User: The target is a DUF3598 domain-containing protein from Chitinophaga: MSDLYSGKWEGQYTLGDGYPKEMIGDTTSFDITMEVTDGALKGTCRDDKRKVPMSTPAVIEGFVRGGFINFVKTYAHAIAQDKYNTFFEMPELPSHEVIYTGYYKDEIFEGEWEFVSHTEVFPDGSIRQYLFHGTWSMKKL

The starting design is a 65-residue minibinder: PLLRIYPNMQGPGAYIDIDPDPDDPDAFISREIVGGEVVESLTIDEEDYPDLPPSVQDVLDNYRR

Co-folded model of the target and the binder:
């Protein structure tokens, strides 16, 4: 029933291109619980609460084929910060999707991630996309 | 800012700041910041206010009081 890849995984992601220079190289740990059935991947991802103060884990969905993994990670909603630096959740505001790709080798998945934070359409019909990019890896627990 | 909204917490490199409009006491300014740059700026006036998410309205209501 459950595939070889099903179970609990722990990993980290690293910030890359698109972020301010001082943030590049910053890492955040996460854990994933996923089921892989006939290549279809479904699960949840919980980032380190000290970095991402979310009460609800992100949802992941995608596939694993021939050691290749591709999934979309979607946080439950946006988070806000008031002028006193207090964080609170905004359940009515959607979050952007993050696309993960990678490959399984030596009991580790590792690869890259990206998301589009904003797309600008200019009067001449040209577009500009603002992308954030990084790397990631995880191992099974 | 009066309110900073993070639409994606995978590294907080993008956010929306909402502040009072210095030129209109009944309005607010929303600025979207990406990678340290303002990529969009718009005014939230009285006609726009009811369309804001409830959580945003709550913060702005407390400021107005």
């Amino acid at each position: 029933m459950s595939d070889l890849y099903s179970g609990k995984w722990e990993g980290q992601y690293t910030l890359g291109d698109g972020y301010p220079k001082e943030m590049i190289g910053d890492t955040t740990s996460f854990d994933i619980t996923m089921e892989v059935t006939d290549g279809a991947l479904k699960g949840t991802c919980r980032d380190d609460k000290r970095k991402v103060p979310m009460s609800t884990p992100a949802v992941i969905e995608g596939f694993v084929r021939g050691g290749f993994i591709n999934f979309v990670k979607t946080y439950a909603h946006a988070i806000a910060q008031d002028k006193y630096n207090t964080f609170f959740e905004m359940p009515e505001l959607p979050s952007h999707e993050v696309i993960y790709t990678g490959y399984y080798k030596d009991e580790i998945f590792e690869g890259e991630w990206e998301f589009v934070s904003h797309t600008e359409v200019f009067p001449d019909g040209s577009i500009r996309q603002y992308l954030f990019h990084g790397t990631w890896s995880m191992k099974k627990l | 800012p009066l309110l900073r909204i993070y639409p994606n917490m995978q590294g907080p490199g993008a956010y929306i700041d909402i502040d009072p409009d210095p030129d209109d006491p009944d309005a607010f300014i929303s600025r979207e910041i990406v990678g340290g740059e303002v990529v969009e700026s718009l005014t939230i006036d009285e006609e726009d206010y009811p369309d804001l998410p409830p959580s945003v309205q709550d913060v702005l209501d407390n400021y107005r009081r």

How does it sit?

Advisor: The binder's first strand pairs with the target's strand at I79 and Q81. The following loop lies against the target's H96 and nearby aromatics, while later strands reach its H118, Y130 and F132, and a helix meets its F88, M90 and E92. All structures and outcomes here are computed predictions for the interface, not measurements.

User: Take that design as the reference. Binder L3 rests on target F88, and binder E32 hydrogen-bonds to target H118. Would L3->R/E32->R be preferred?

Advisor: No, neither is predicted to bind better. Both arginines keep those contacts, suggesting some tolerance at these positions.

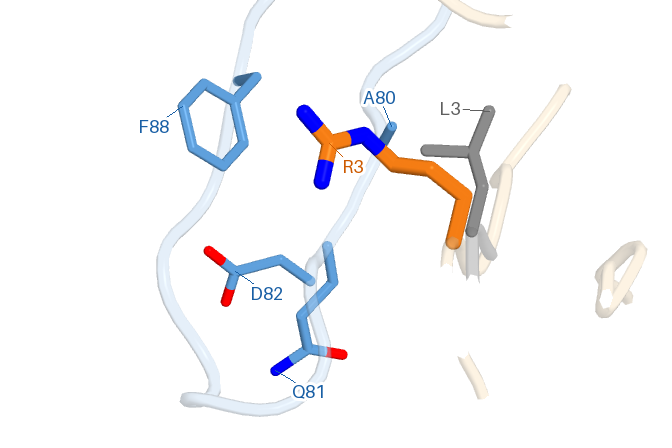
L3->R near target A80, Q81, D82 and F88, with the old side chain gray, the new one orange and target residues blue. The close-ups each come from a single predicted structure, whose polar contacts are dashed; the text follows the consensus of the predictions, so the two can differ.

User: Binder P1 grazes target K83, R4 pairs with target Q81, and P53 and P54 touch target E92. Would P1->G/R4->Y/P53->H/P54->A hurt the grip?

Advisor: Yes, predicted binding weakens greatly. Y4 keeps the backbone pairing, but H53 and A54 make no steady contact, and S55 loses its backbone bond to target E92. Loosening around the helix may contribute.

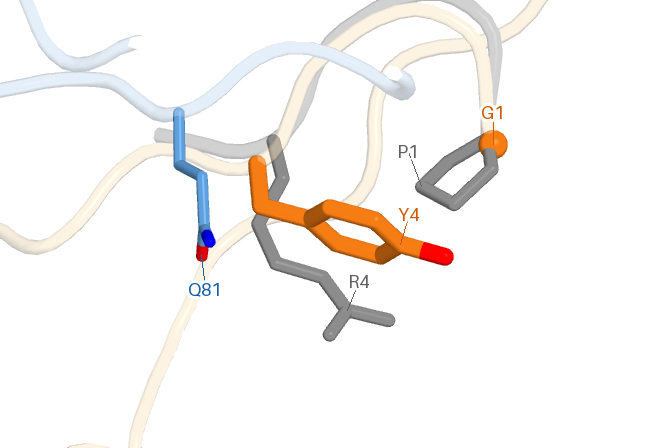
R4->Y and P1->G with target Q81.

User: Binder Q10 sits in a target pocket of Y13, Y75, V98, Y100 and W113, hydrogen-bonding to K73 and Y100. Binder S55 bonds to target E92. Does Q10->N/S55->I leave binding intact?

Advisor: No, it impairs predicted binding. N10 bonds to target Y75 instead, probably too short to reach glutamine's partners. I55 lies against target F88 and M90 but gives up the E92 bonds.

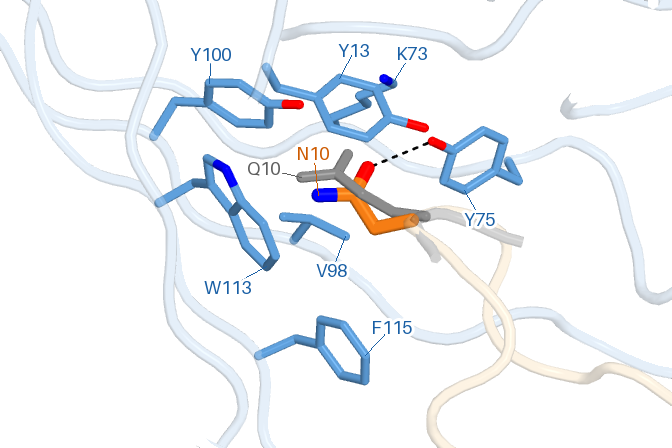
Q10->N among target Y13, K73, Y75, V98, Y100 and W113.

User: At those same sites, does the binder attach better after Q10->D/S55->A?

Advisor: No, it is expected to attach far less well. D10 forms a salt bridge with target K73 but sits near target D47, and A55 loses the E92 bonds. Burying a charge beside a like charge may outweigh the bridge.

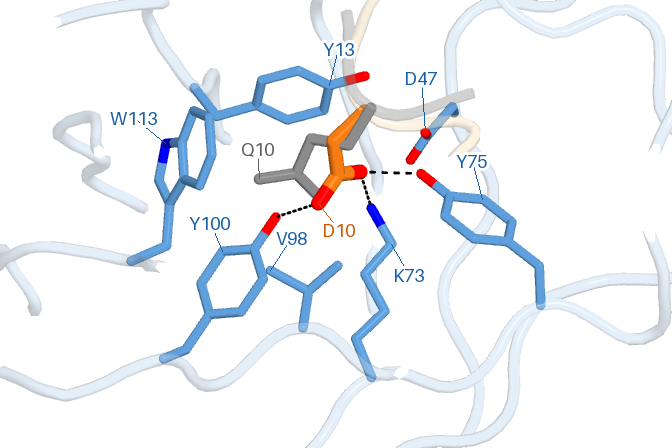
Q10->D near target D47, K73, Y75 and Y100.

User: Binder I5 packs against target M90 and L93, and binder P53 against E92 and L93. Rate I5->N/P53->N: helps, hurts, or neutral?

Advisor: It hurts badly in the prediction, and the binder shifts. N5 only brushes the target, and N53 loses target L93. Polar amides probably cover this greasy patch poorly.

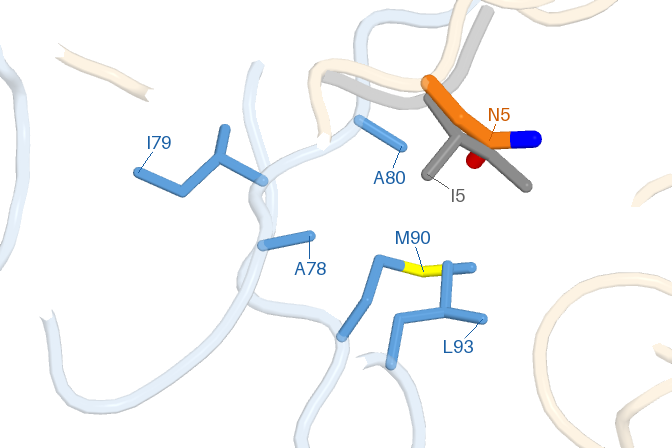
I5->N near target I79, A80, M90 and L93.

User: Binder L2 grazes target K83, M9 contacts target V52 and I79, G11 skims target Y19, and P53 meets target L93. How does L2->R/M9->F/G11->T/P53->Q alter the interaction?

Advisor: The modelled interaction is diminished. F9 adds target K51 and F87, and T11 reaches target W113 and F115, but binder Q10 loses W113. Crowding around Q10 may be responsible, as may R2's positive charge beside target K83.

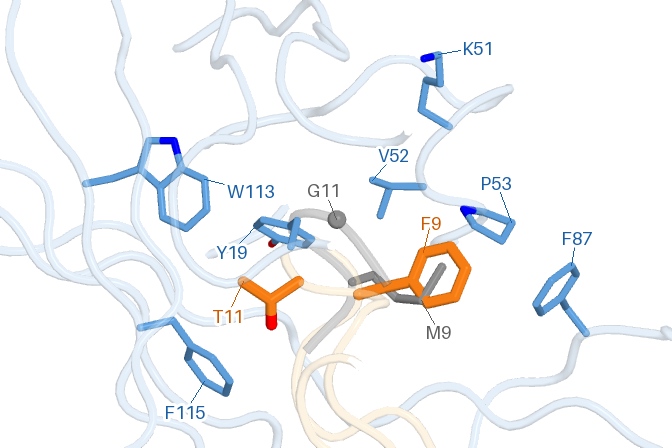
M9->F and G11->T near target Y19, K51, V52, F87, W113 and F115.

User: Back to binder Q10 in its pocket and S55 at target E92. Would Q10->F/S55->A be preferred?

Advisor: No, the reference is predicted to bind better. F10 touches target Y13, Y19, V98 and F115 but cannot make glutamine's side-chain hydrogen bonds. Aromatic as the pocket is, it seems to need a polar tip.

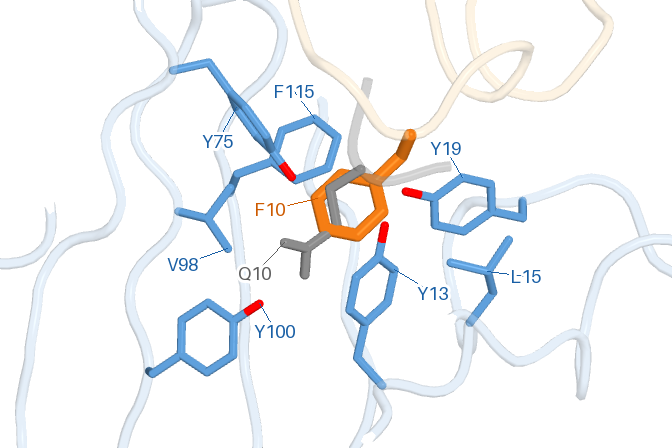
Q10->F among target Y13, Y19, Y75, V98, Y100 and F115.

User: Binder G11 hardly contacts the target, while S55 touches target M90 and bonds to E92. Would G11->A/S55->T hurt the grip?

Advisor: No, predicted binding holds steady. A11 meets target F115 and F132, and T55 adds target F88 while its hydroxyl preserves the E92 bond. Contacts lost elsewhere may offset these gains.

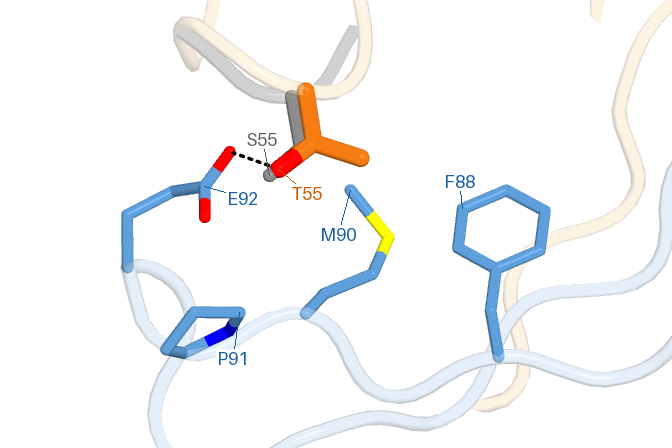
S55->T beside target F88, M90 and E92.

User: Binder G13 skims target Y19, M23 and F132, and binder P53 lies on E92 and L93. Does G13->I/P53->K leave binding intact?

Advisor: No, computed binding suffers. K53 keeps its partners and I13 packs against target Y19, P20, M23 and F132, but binder Q10 loses packing with target Y100. The added bulk may displace the loop.

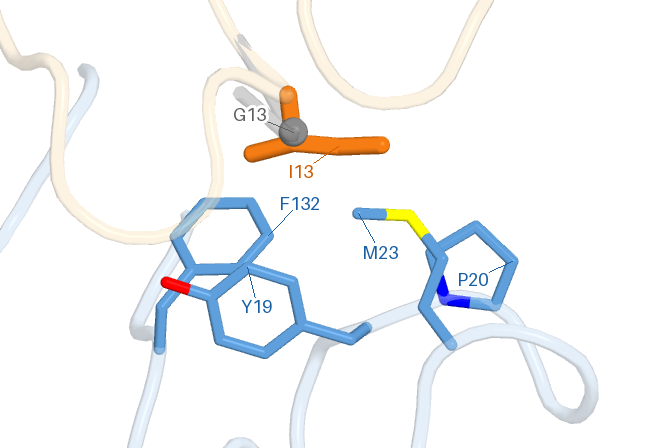
G13->I against target Y19, P20, M23 and F132.

User: Binder N8 touches target Y75, H96 and F115, bonding to H96's backbone, and binder P54 touches target E92. Does it attach better after N8->E/P54->A?

Advisor: Yes, it is predicted to attach better, and this mutant becomes the reference. E8 hydrogen-bonds to target S117, and binder M9 gains target M54, Y75 and A78. Since A54 only grazes E92, glutamate's longer reach is the likelier cause, though it is not isolated.

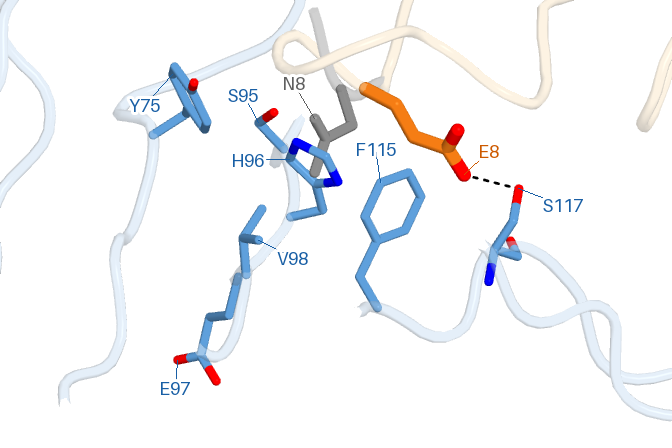
N8->E near target Y75, H96, F115 and S117.

User: Binder L3 rests on target F88, G13 and A14 skim target S117, and V34 contacts target H118, Y130 and F132. How would you rate L3->N/G13->Y/A14->Y/V34->N?

Advisor: It hurts predicted binding severely. The binder docks differently, with N3 at target F115 and S117, and Y14 and N34 at target D17. Losing hydrophobic contacts while enlarging small residues plausibly undoes the original fit.

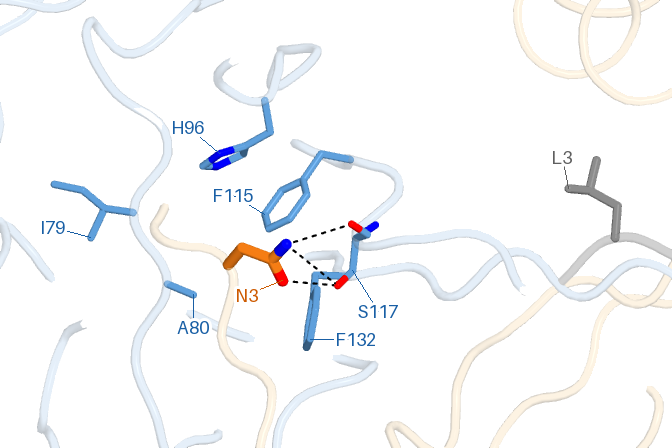
L3->N in superposed designs, near target I79, A80, H96, F115, S117 and F132.

User: Binder Y6 contacts target I79, Q81 and F87, and P7's backbone bonds to target S95. Binder N62 and R64 have no steady partners. What does Y6->F/P7->M/N62->D/R64->L do to the interaction?

Advisor: The modelled interaction is enhanced, making this the reference. F6 keeps its pairing with target I79 but loses the Q81 bond. M7 packs against target P94 and bonds to H96's backbone, while D62 and L64 stay clear. Methionine's added packing may help, but the edits share the credit.

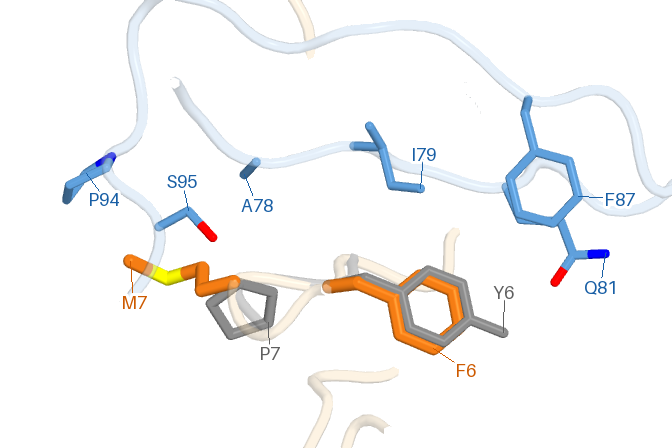
Y6->F and P7->M near target I79, Q81, F87, P94 and S95.

User: Binder F6 lies against target I79, and V39 grazes target E120 and Y130. Would F6->L/V39->E be preferred?

Advisor: No, the predictions favor the reference. L6 keeps I79, and E39 gains a salt bridge with target R128 and a bond to Y130. These contacts do not explain the decline.

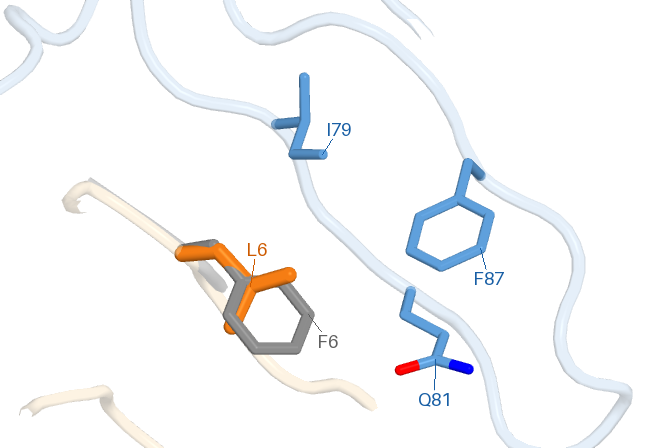
F6->L near target I79, Q81 and F87.

User: Binder I5 touches target M90, M7 touches target P94, G13 skims target Y19, and S55 bonds to target E92. Would I5->V/M7->R/G13->T/S55->N hurt the grip?

Advisor: Yes, it should weaken predicted binding. T13 meets target Y19 and F132, and N55 bonds to target E89's backbone, but V5 loses M90 and R7 loses P94. That lost hydrophobic packing is a plausible cause.

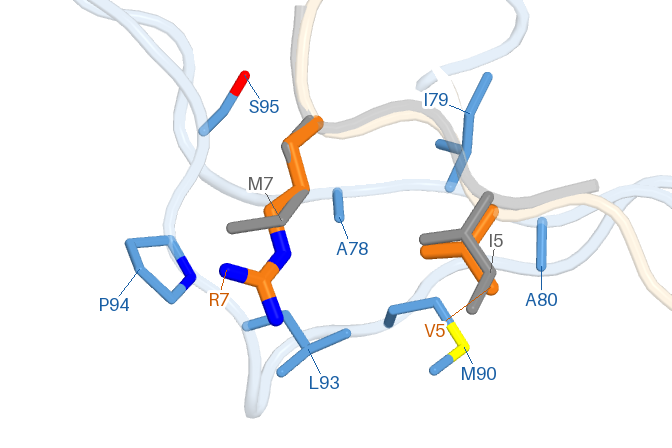
M7->R and I5->V near target I79, A80, M90, L93 and P94.

User: With binder I5 on target M90 and Q10 bonded to target K73 and Y100, does I5->F/Q10->D leave binding intact?

Advisor: No, predicted binding falls sharply. F5 spreads over target A80, M90 and L93, but D10 sits near target D47, now without a K73 bridge. Binder M7 also loses its contacts. Aspartate again looks ill suited, though F5 may contribute.

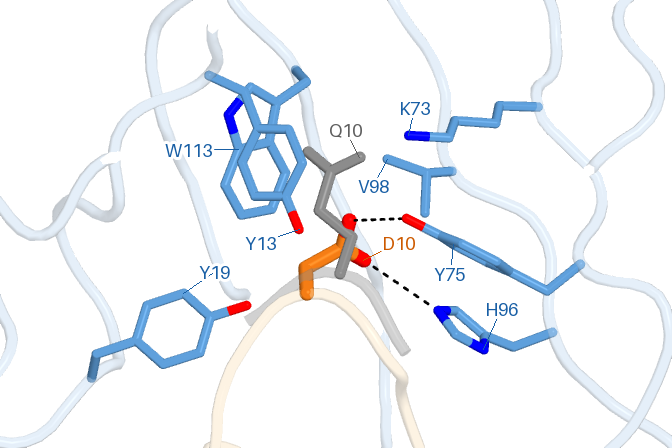
Q10->D among target Y13, K73, Y75, V98 and W113.

User: Binder L3 contacts target A80 and F88, and G11's backbone bonds to target Y19. Is attachment better after L3->R/G11->R?

Advisor: No, it is predicted to be far poorer, with no reliable placement of the binder. R3 was tolerated in an earlier background, so suspicion falls on arginine overfilling the space at binder position 11.

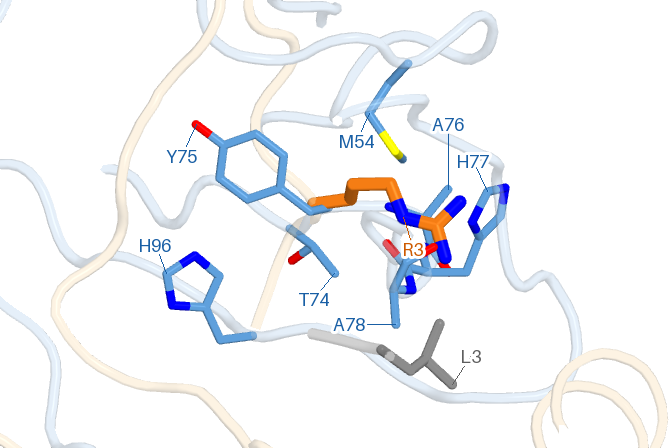
L3->R in superposed designs, near target M54, Y75, H77, A78 and H96.

User: Binder I5 touches target M90, F6 touches target I79, M9 nestles among target V52, M54, Y75, A78 and I79, and V34 meets target Y130 and F132. Does I5->L/F6->W/M9->Q/V34->G help, hurt, or neither?

Advisor: It hurts greatly in the prediction, and no trustworthy binding arrangement emerges. Reshaping or removing several hydrophobic contacts together may be too much, but no single edit can be blamed.

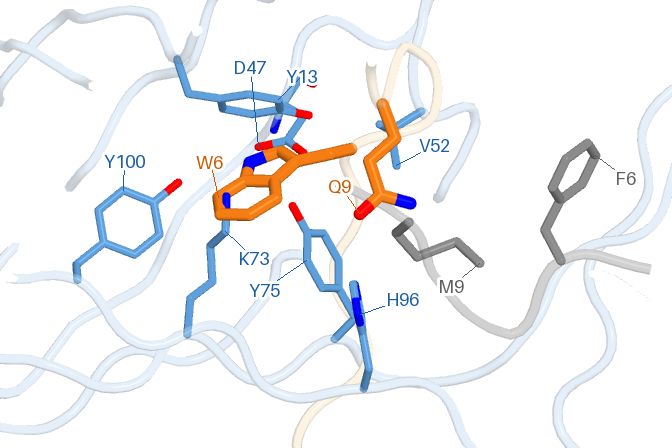
M9->Q and F6->W in superposed designs, near target Y13, V52, K73, Y75 and H96.

User: Binder P12 skims target Y19 and M23, while S55 touches target F88 and bonds to E92. How does P12->M/S55->Q change the interaction?

Advisor: The predicted interaction is enhanced, and both edits are kept. M12 reaches target F87, and Q55 lies across target F88 and M90, bonding to E89's backbone. Binder E37 gains a salt bridge with target R128. N55 made similar contacts in a poorer mutant, so Q55's contacts alone may not explain the gain.

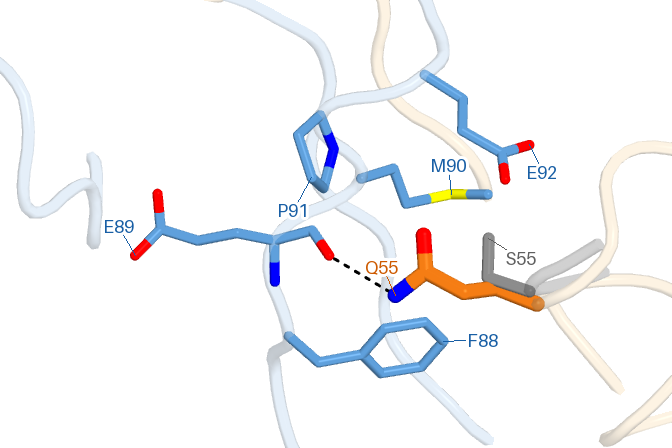
S55->Q beside target F88, E89, M90 and E92.

User: Which design is best overall, and what does this target want?

Advisor: That last mutant is, with a confidently modelled interface and far better predicted binding than the start. It carries Y6->F/P7->M/N8->E/P12->M/P54->A/S55->Q/N62->D/R64->L: PLLRIFMEMQGMGAYIDIDPDPDDPDAFISREIVGGEVVESLTIDEEDYPDLPAQVQDVLDDYLR

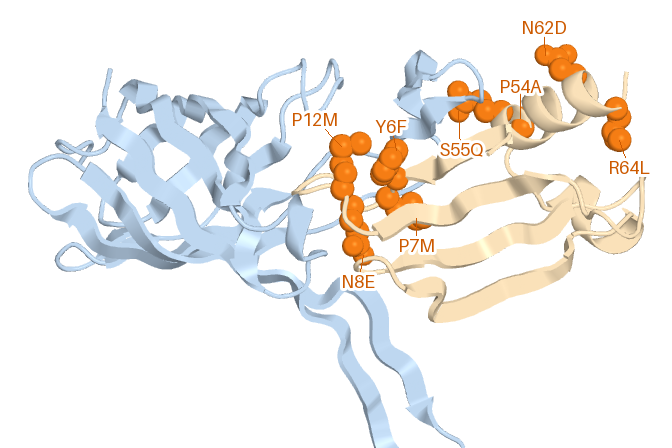
The final complex, with the target pale blue, the binder pale orange and side chains changed from the start as orange spheres.

The predictions favor a binder strand paired along target I79 to K83, with isoleucine at 5 covering target M90 and an aromatic at 6. In the binder's loop they favor methionines at 7, 9 and 12 for target P94, the V52 patch and F87, glutamate at 8 for target S117, and above all glutamine at 10, long, neutral and able to hydrogen-bond within the aromatic pocket. Binder V34 covers target Y130 and F132, and position 55 suits a polar residue that also packs against target F88 and M90.

Because the edits came in groups, these preferences are inferences. The predictions argue against shortening, charging or removing the polar tip at binder position 10, adding bulk at 11 or 13, and placing polar side chains at 5, 9 or 34.